Our target was a Clan AA aspartic protease from Methanomicrobia, and the sequence we had may be just one domain of it. The binder was a minibinder of 64 residues. Every structure and every outcome in this story was computed; nothing was measured.

Target: MIEGFVNDGLEPMVELELITEGETEKIFAVVDTGFNGHLCLAENQIDKMDLTYVGTDLFELGNGEVVENDVFSGRIIFDERECDVLTIISTSPDVLIGTSLLKTKTFLVDFVDRKVRIKDKEARQ

Starting binder: MRKELEERLERQLIYLNILINFFVYGKDPLGEYIEPGKMTKIKAKVMISIIRKIIKLIEKLEKL

Computed backbone of the complex, before any changes:
């Protein structure tokens, strides 16, 4: 289970870890249900992952625009598990988590208490 | 220590080689041909990141 928060901009934030050279670095990311990929990395985070190139793909943004982006592969720790992800890299300073990382999980945002939870469907406690 | 650093260096060289195969030879990791994409600033920044890691690993190896 991941616990996060709603920031002052009313964006749901969670923590994840980027992996490079067997080391990890914790960062915060916005959970963006309008992004259908795994991860969108900011340019200033490139050094924090071991990235390899996969090719290009088409992505739909929250405004309905479809863009072609270079796709890289890397490893993260998400929900206490090391996993392979595909990521694009953008000029935006925000790191995004997309719906591809959430497909087996429930995502809850409480805007009153400013709390975020992401958990597996089977983890009912 | 030397063996661990050599393995890490080999991994970074492999990552760089994969990028070169895509950009110059149009080959994916499975050896299938694709049209080489254009070099972009982001692709170059990823290559620079890998080269920086290679330099740091070589410096560590020289100190052993």
């Amino acid at each position: 289970m991941i616990e996060g928060f709603v920031n002052d901009g009313l964006e749901p934030m969670v923590e994840l870890e980027l992996i490079t050279e067997g080391e990890t670095e914790k960062i915060f990311a916005v959970v963006d249900t309008g992004f259908n990929g795994h991860l969108c990395l900011a340019e200033n985070q490139i050094d924090k992952m071991d990235l390899t190139y996969v090719g290009t793909d088409l992505f739909e943004l929250g405004n309905g625009e479809v863009v072609e982006n270079d796709v890289f592969s890397g490893r993260i720790i998400f929900d206490e598990r090391e996993c392979d992800v595909l990521t694009i890299i953008s000029t935006s300073p925000d790191v995004l988590i997309g719906t591809s990382l959430l497909k087996t999980k429930t995502f809850l945002v409480d805007f009153v208490d400013r709390k975020v939870r992401i958990k597996d469907k089977e983890a009912r406690q | 220590m030397r063996k661990e650093l050599e393995e890490r260096l080999e991994r970074q060289l492999i990552y760089l080689n994969i990028l070169i195969n895509f950009f110059v030879y149009g080959k994916d990791p499975l050896g299938e041909y694709i049209e080489p994409g254009k070099m972009t600033k982001i692709k170059a920044k990823v290559m620079i990141s890998i080269i920086r890691k290679i330099i740091k690993l070589i410096e560590k190896l020289e100190k052993l």

The site on the target was a patch of strands, loops and a short helical stretch, with two characters. One was acidic: E21, E43, D47, D50 and D70. The other was greasy or aromatic: I46, L51, Y53, F72 and I89. Two binder helices, joined by a loop, covered it. In helix 1, R8 and Q12 faced E21, while L19, F22 and F23 lay against Y53. In helix 2, I42 and V46 covered greasy surface, and K43, K45, R52 and K53 paired with acids. Each round changed the best design so far, the current lead.

We began with Q to E at position 12 and I to V at position 50. Q12, in helix 1, hydrogen-bonded to target E21 and D50; I50, in helix 2, only brushed L51. Binding by this double variant was predicted to trail that of the current lead, so the starting design stayed. Neither new side chain held a lasting contact. The likely reason is charge: a glutamate at 12 faces two target acids, though the I50 mutation came along with it.

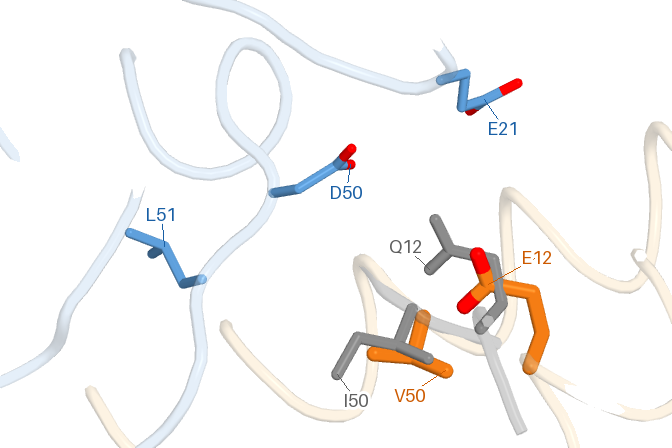
Q to E at position 12, with the old side chain in gray, the new one in orange and target residues E21, D50 and L51 in blue. In every panel, a dashed line is a polar contact in that particular model; the description keeps to bonds found in a majority of the models.

The next round took position 12 alone, Q to A, removing the side chain that had bonded to E21 and D50. The target was predicted to associate less readily with this variant than with the current lead, which stayed as it was. A12 reached nothing on the target. Alanine is small and has no polar group in its side chain, which probably explains the loss, and here no second mutation clouds the reading.

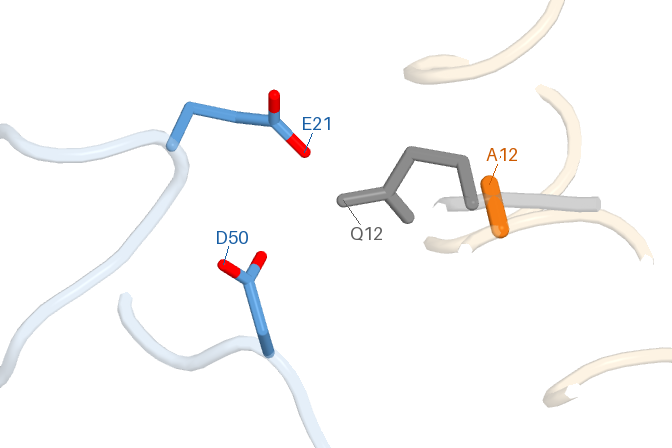
Q to A at position 12, near target residues E21 and D50.

Then came R to T at position 8 with Y to Q at position 15, both in helix 1. R8 had made a salt bridge with E21, and Y15 had rested against D50. Carrying this pair, the binder was predicted to be impaired in binding relative to the current lead, and we set it aside. T8 lost touch with the target, while Q15 moved over to T52. Threonine carries no charge to answer E21, which may have mattered, but the two mutations can't be separated.

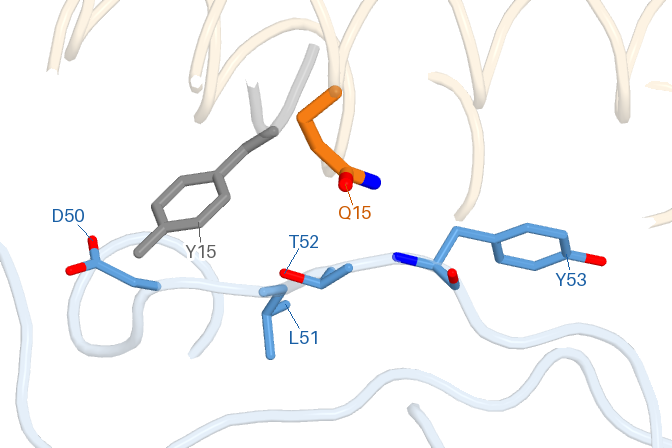
Y to Q at position 15, near target residues D50, L51, T52 and Y53.

We stayed at position 15 and tried Y to R by itself, again replacing the tyrosine that lay against D50. The predicted call was better, and Y15R became the current lead. R15 kept its place against D50 and added a hydrogen bond to T52, although I42 lost its contact with F72. A positive side chain beside an acid is a plausible reason for the gain.

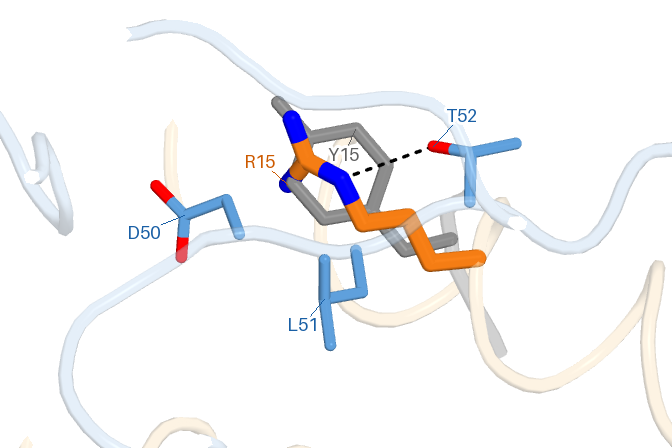
Y to R at position 15, near target residues D50, L51 and T52.

On that lead we tried F to Y at position 23, in helix 1, and S to Q at position 49, in helix 2. F23 had lain against Y53; S49 had touched D47 and hydrogen-bonded to it. The predicted affinity was severely compromised, and the lead stood. Y23 lost its hold on Y53. Q49 still touched D47, but its hydrogen bond now went to the backbone of M49. R15 gained a salt bridge with D50, yet Q12 lost its bond to that same residue. These mixed changes don't account for so large a drop.

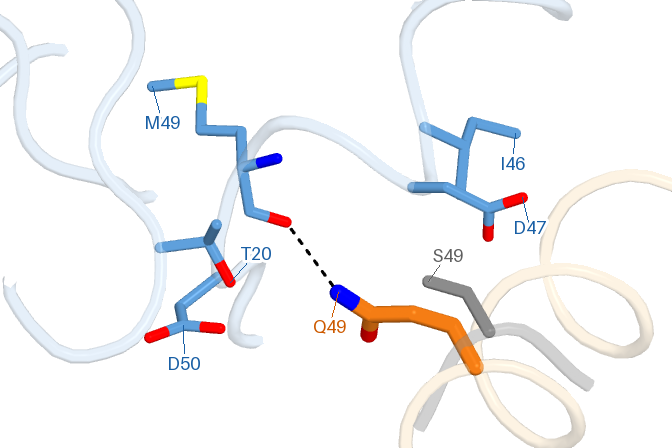
S to Q at position 49, near target residues T20, I46, D47, M49 and D50.

The following round combined F to L at position 22, I to M at position 50 and R to K at position 52. F22 lay against Y53, I50 grazed L51, and R52 made a salt bridge with D47. Binding by the triple variant was predicted to resemble that of the current lead, so nothing was carried forward. L22 still covered Y53, M50 behaved much as I50 had, and K52 lost D47. P29, in the loop, picked up Y53 and V54, while F23 let go of Y53. Leucine is also greasy, which may be why it could stand in at 22.

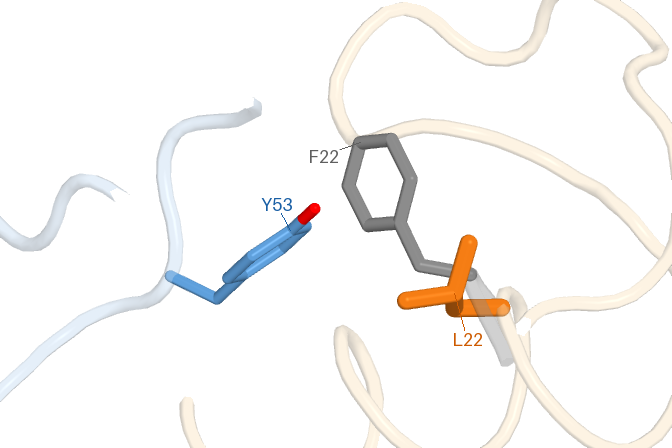
F to L at position 22, near target residue Y53.

Next, helix 2 received S to H at position 49 and K to W at position 53. S49 was bonded to D47. K53 did more: a salt bridge with D50, and hydrogen bonds to T20 and to the backbone of D47 and M49. The target was predicted to associate far less readily with this variant than with the current lead, which was kept. H49 still touched D47 but without the hydrogen bond, and W53 was left resting against E21. Tryptophan has no positive charge to offer D50, a likely part of the damage.

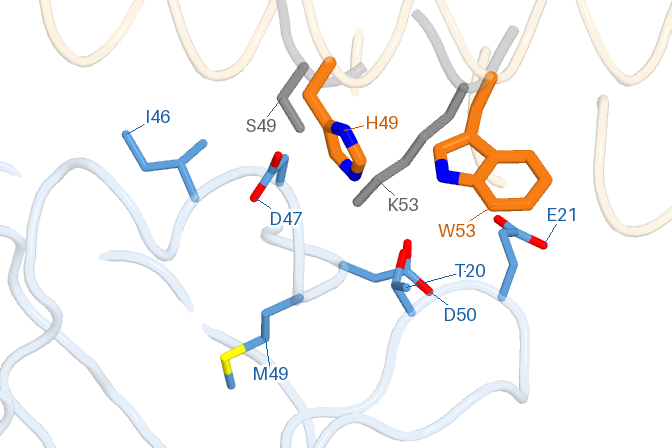
K to W at position 53 and S to H at position 49, near target residues T20, E21, I46, D47, M49 and D50.

We then paired L to W at position 19, in helix 1, with I to V at position 42, in helix 2. L19 lay against Y53, and I42 against E43 and I89. Carrying both, the binder was predicted to be badly impaired relative to the current lead, and the pair was dropped. W19 covered F72 as well as Y53; V42 gained F72 but lost E43. Tryptophan's bulk may have fitted poorly, but the contacts alone don't show it.

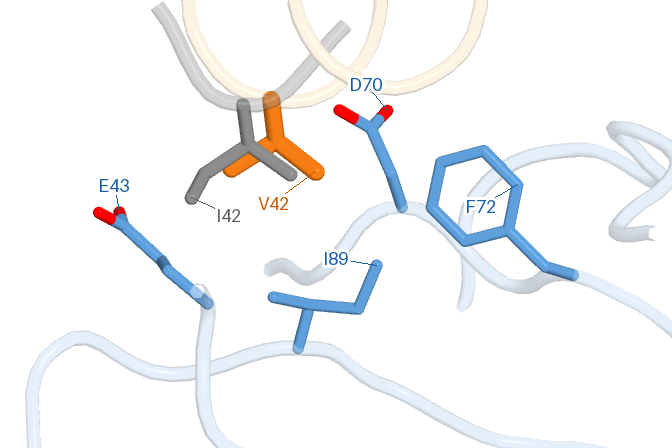
I to V at position 42, near target residues E43, D70, F72 and I89.

The next pair lay away from the target: E to K at position 10, in helix 1, and I to V at position 34, in the loop. Neither original residue had a lasting contact. The predicted call was better, and both mutations joined the current lead. Neither new side chain touched the target either. Elsewhere, P29 met V54, T40 hydrogen-bonded to D70 and I42 regained F72, while F23 lost Y53. Why these two mutations should bring that about, the contacts don't say.

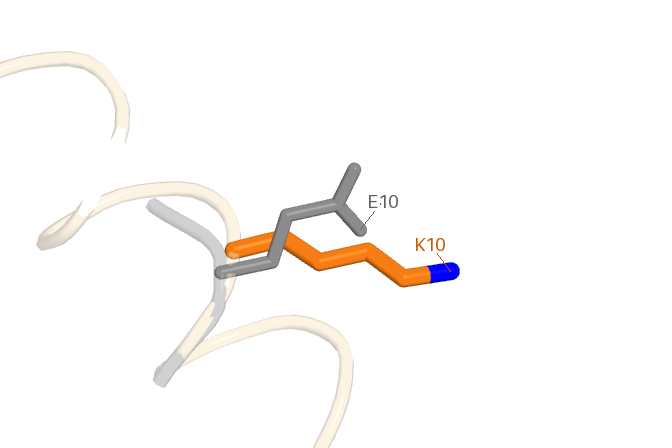
E to K at position 10, where no target residue is close enough to be drawn.

From there we tried K to I at position 27, in the loop, and K to M at position 43, in helix 2. K27 touched nothing; K43 lay against Y53 and D70 and made a salt bridge with D70. The predicted affinity was improved, and both changes went forward. I27 stayed clear of the target. M43 gave up the salt bridge but covered F72 along with Y53 and D70. A greasy side chain probably suits those two aromatic rings, though K27I may have contributed.

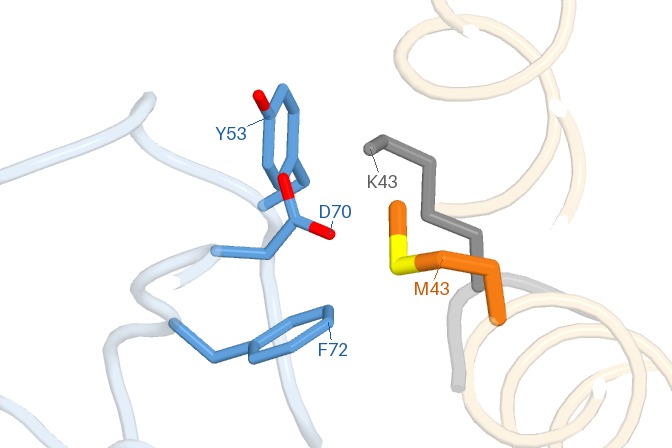
K to M at position 43, near target residues Y53, D70 and F72.

Position 12 came up again, now Q to I, together with F to L at position 22. Q12 still bonded to E21 and D50, and F22 still lay against Y53. Binding by this variant was predicted to trail that of the current lead, which stayed put. I12 had only a fleeting contact with E21, while L22 kept Y53. R15 gained a salt bridge with D50 but lost its hydrogen bond to T52. Isoleucine's side chain can't form hydrogen bonds, the likeliest source of the loss.

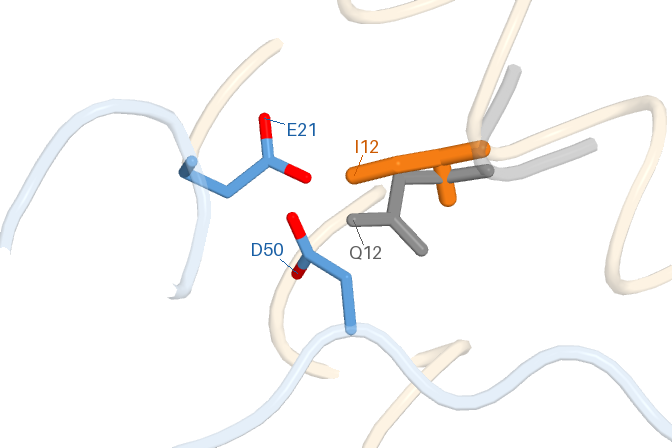
Q to I at position 12, near target residues E21 and D50.

The next round held two changes to valine: I to V at position 18, in helix 1, and K to V at position 53. I18 lay against Y53. K53 had its salt bridge with D50, its hydrogen bonds to T20 and to the backbone of D47 and M49, and contact with E21. The target was predicted to associate far less readily with this variant than with the current lead, so we kept the lead. V18 still met Y53, but V53 kept only E21. Valine is short and uncharged, so it probably couldn't do the lysine's work.

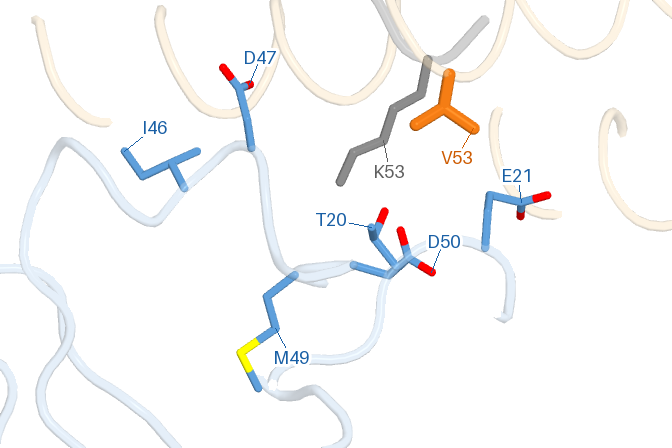
K to V at position 53, near target residues T20, E21, I46, D47, M49 and D50.

We went on to I to L at position 18 and M to E at position 43. I18 was against Y53, and M43 covered Y53, D70 and F72. Carrying these, the binder was predicted to be impaired relative to the current lead, and they were not kept. L18 made only passing contact with T52 and Y53. The binder's new E43 sat beside target D70 and lost both aromatics. Two negative charges side by side would be expected to repel, though the change at 18 may have hurt too.

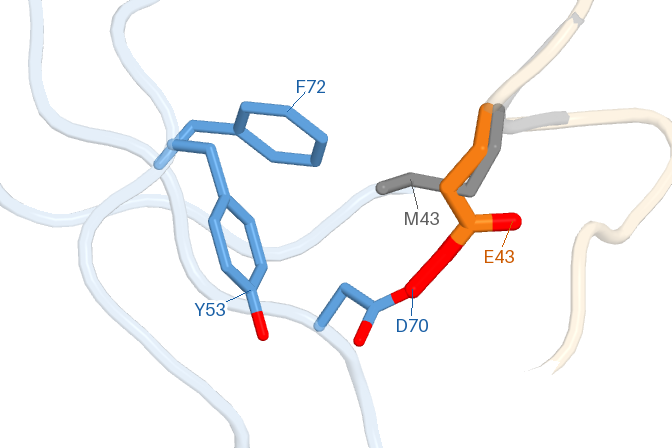
M to E at position 43, near target residues Y53, D70 and F72.

Three mutations followed: I to Q at position 18, F to I at position 22 and K to Y at position 45. I18 and F22 both lay against Y53, and K45, in helix 2, made a salt bridge with target E43. The predicted call was worse, and the lead was unchanged. Q18 touched T52 and Y53 only loosely, I22 held on to Y53, and Y45 rested against E43 without the salt bridge. Losing the lysine's positive charge is one probable cause among the three changes.

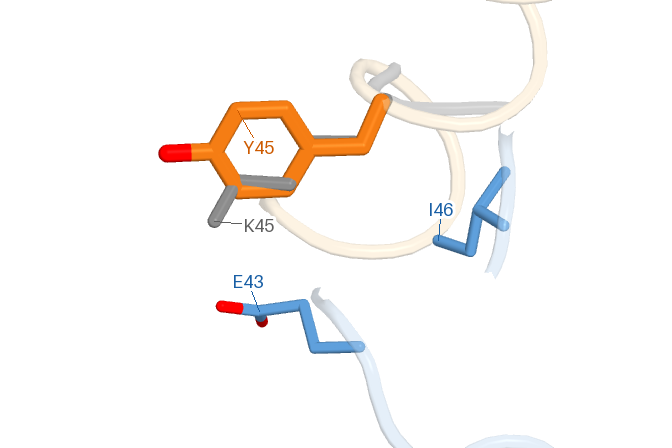
K to Y at position 45, near target residues E43 and I46.

Next came L to F at position 19 with I to M at position 42. L19 lay against Y53, and I42 against E43 and I89. The predicted affinity was compromised, and the pair was left behind. F19 added F72 to Y53, and M42 kept both of its neighbors. On contacts alone this looked no poorer, so the result remains unexplained.

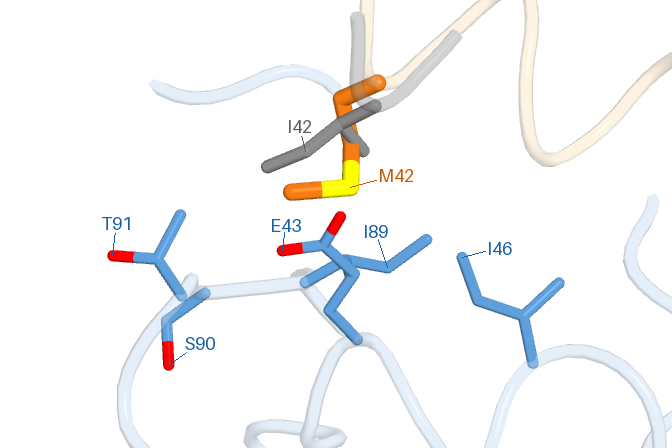
I to M at position 42, near target residues E43, I46, I89, S90 and T91.

Then we tried I to E at position 14, in helix 1, L to Q at position 30, in the loop, and E to K at position 62, in helix 2. None of the three originals had a lasting contact with the target. Binding by this variant was predicted to surpass that of the current lead, and all three were carried forward. Q30 hydrogen-bonded to the backbone of V54, while E14 and K62 touched nothing. V46 gained L51, but R52 lost its salt bridge with D47. Glutamine's polar side chain offers a plausible reason, without ruling out help from the other two.

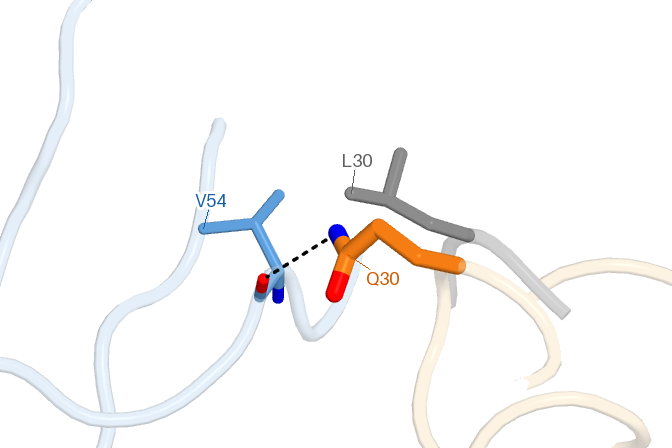
L to Q at position 30, near target residue V54.

On the new lead we tried R to Y at position 15, F to V at position 22 and I to V at position 42. R15 covered D50, L51 and T52 and hydrogen-bonded to T52; F22 lay against Y53; I42 met E43, I89 and S90. The target was predicted to associate far less readily with this variant than with the current lead, which remained. Y15 kept only T52, V22 kept Y53, and V42 lost S90. R8 and Q30 also lost their hydrogen bonds to the target's backbone. Removing the arginine's charge near D50 probably hurt, but three mutations share the result.

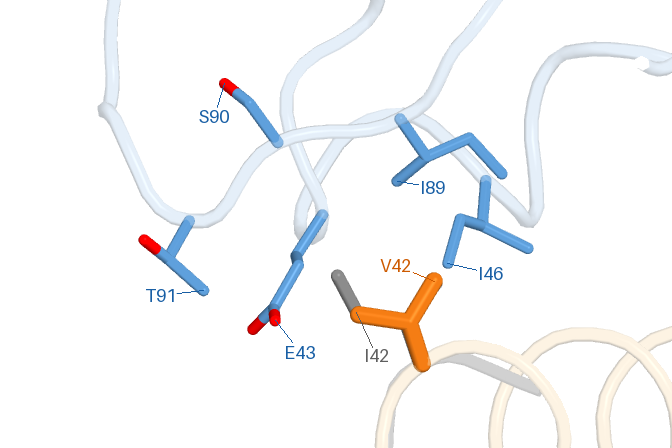
I to V at position 42, near target residues E43, I46, I89, S90 and T91.

After that, three phenylalanines went in: L to F at position 19, Q to F at position 30 and L to F at position 57, in helix 2. L19 lay against Y53, Q30 bonded to the backbone of V54, and L57 skimmed E21. Carrying them, the binder was predicted to be badly impaired relative to the current lead. F19 reached F72 as well as Y53, and F57 settled against E21, but F30 touched nothing. I18 lost Y53, even as R11 and R15 gained salt bridges with E21. Phenylalanine's side chain can't hydrogen-bond as glutamine's did, which may explain part of the drop.

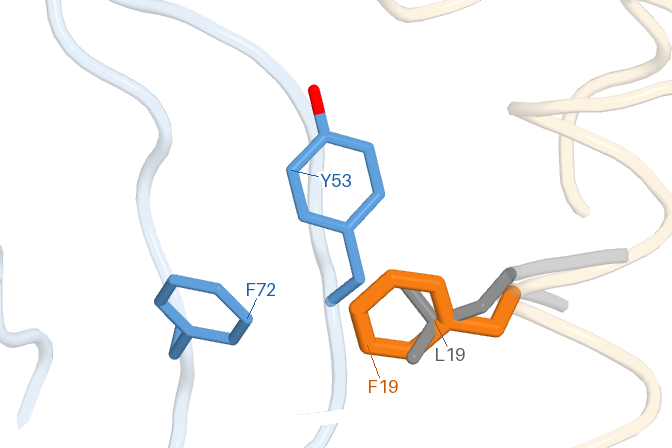
L to F at position 19, near target residues Y53 and F72.

That was the last round, so the overall best was the lead carrying Y15R, E10K, I34V, K27I, K43M, I14E, L30Q and E62K. It was predicted to bind far better than the starting design, and its modelled interface was a confident one.

Final binder: MRKELEERLKRQLERLNILINFFVYGIDPQGEYVEPGKMTKIMAKVMISIIRKIIKLIEKLKKL

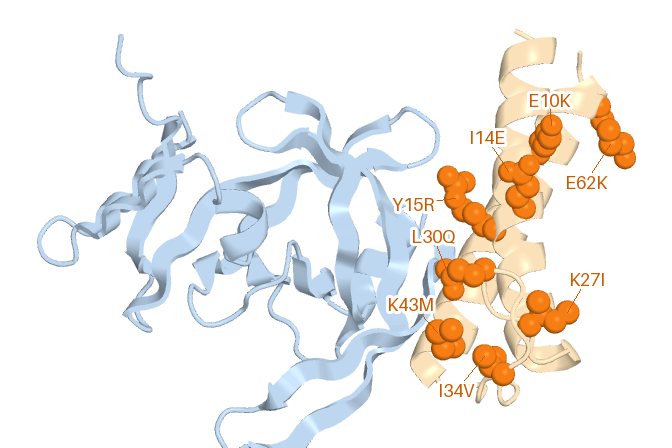
The whole final complex, with the target in pale blue, the binder in pale orange and the side chains that differ from the start as orange spheres.

So what does this target want from a binder? Along its acidic edge, the predictions favor positive or hydrogen-bonding side chains. Position 12 is the clearest case: glutamine, bonded to E21 and D50, outdid glutamate, alanine and isoleucine, and the alanine swap stood alone. At 15, arginine beat tyrosine in a clean single change. Lysine at 53 looks central, since both variants that lost it fell far, though each carried a second mutation. Arginine at 8 and lysine at 45, facing E21 and E43, are worth keeping on similar but weaker evidence. So is serine at 49, bonded to D47. The salt bridge from R52 to D47 seems less essential, as the final design does without it.

Around Y53 and F72, the predictions favor greasy side chains of the right size. Methionine at 43 did better than lysine, in company with K27I, and glutamate there fared poorly beside D70. Leucine at 19 and isoleucine at 18 and 42 were never improved upon, but every test of them was a combined one. Extra aromatic contact at 19 brought no predicted benefit. Position 22 seems more forgiving, since leucine was tolerated there in one combination. In the loop, a glutamine at 30 that can reach the backbone of V54 is favored.

What to avoid, then, is negative charge facing the acids, greasy replacements for the polar side chains that hold them, and added bulk at 19 for the sake of more contact. The gains that came with mutations away from the interface, such as E10K and I34V, are a reminder that contacts don't explain everything.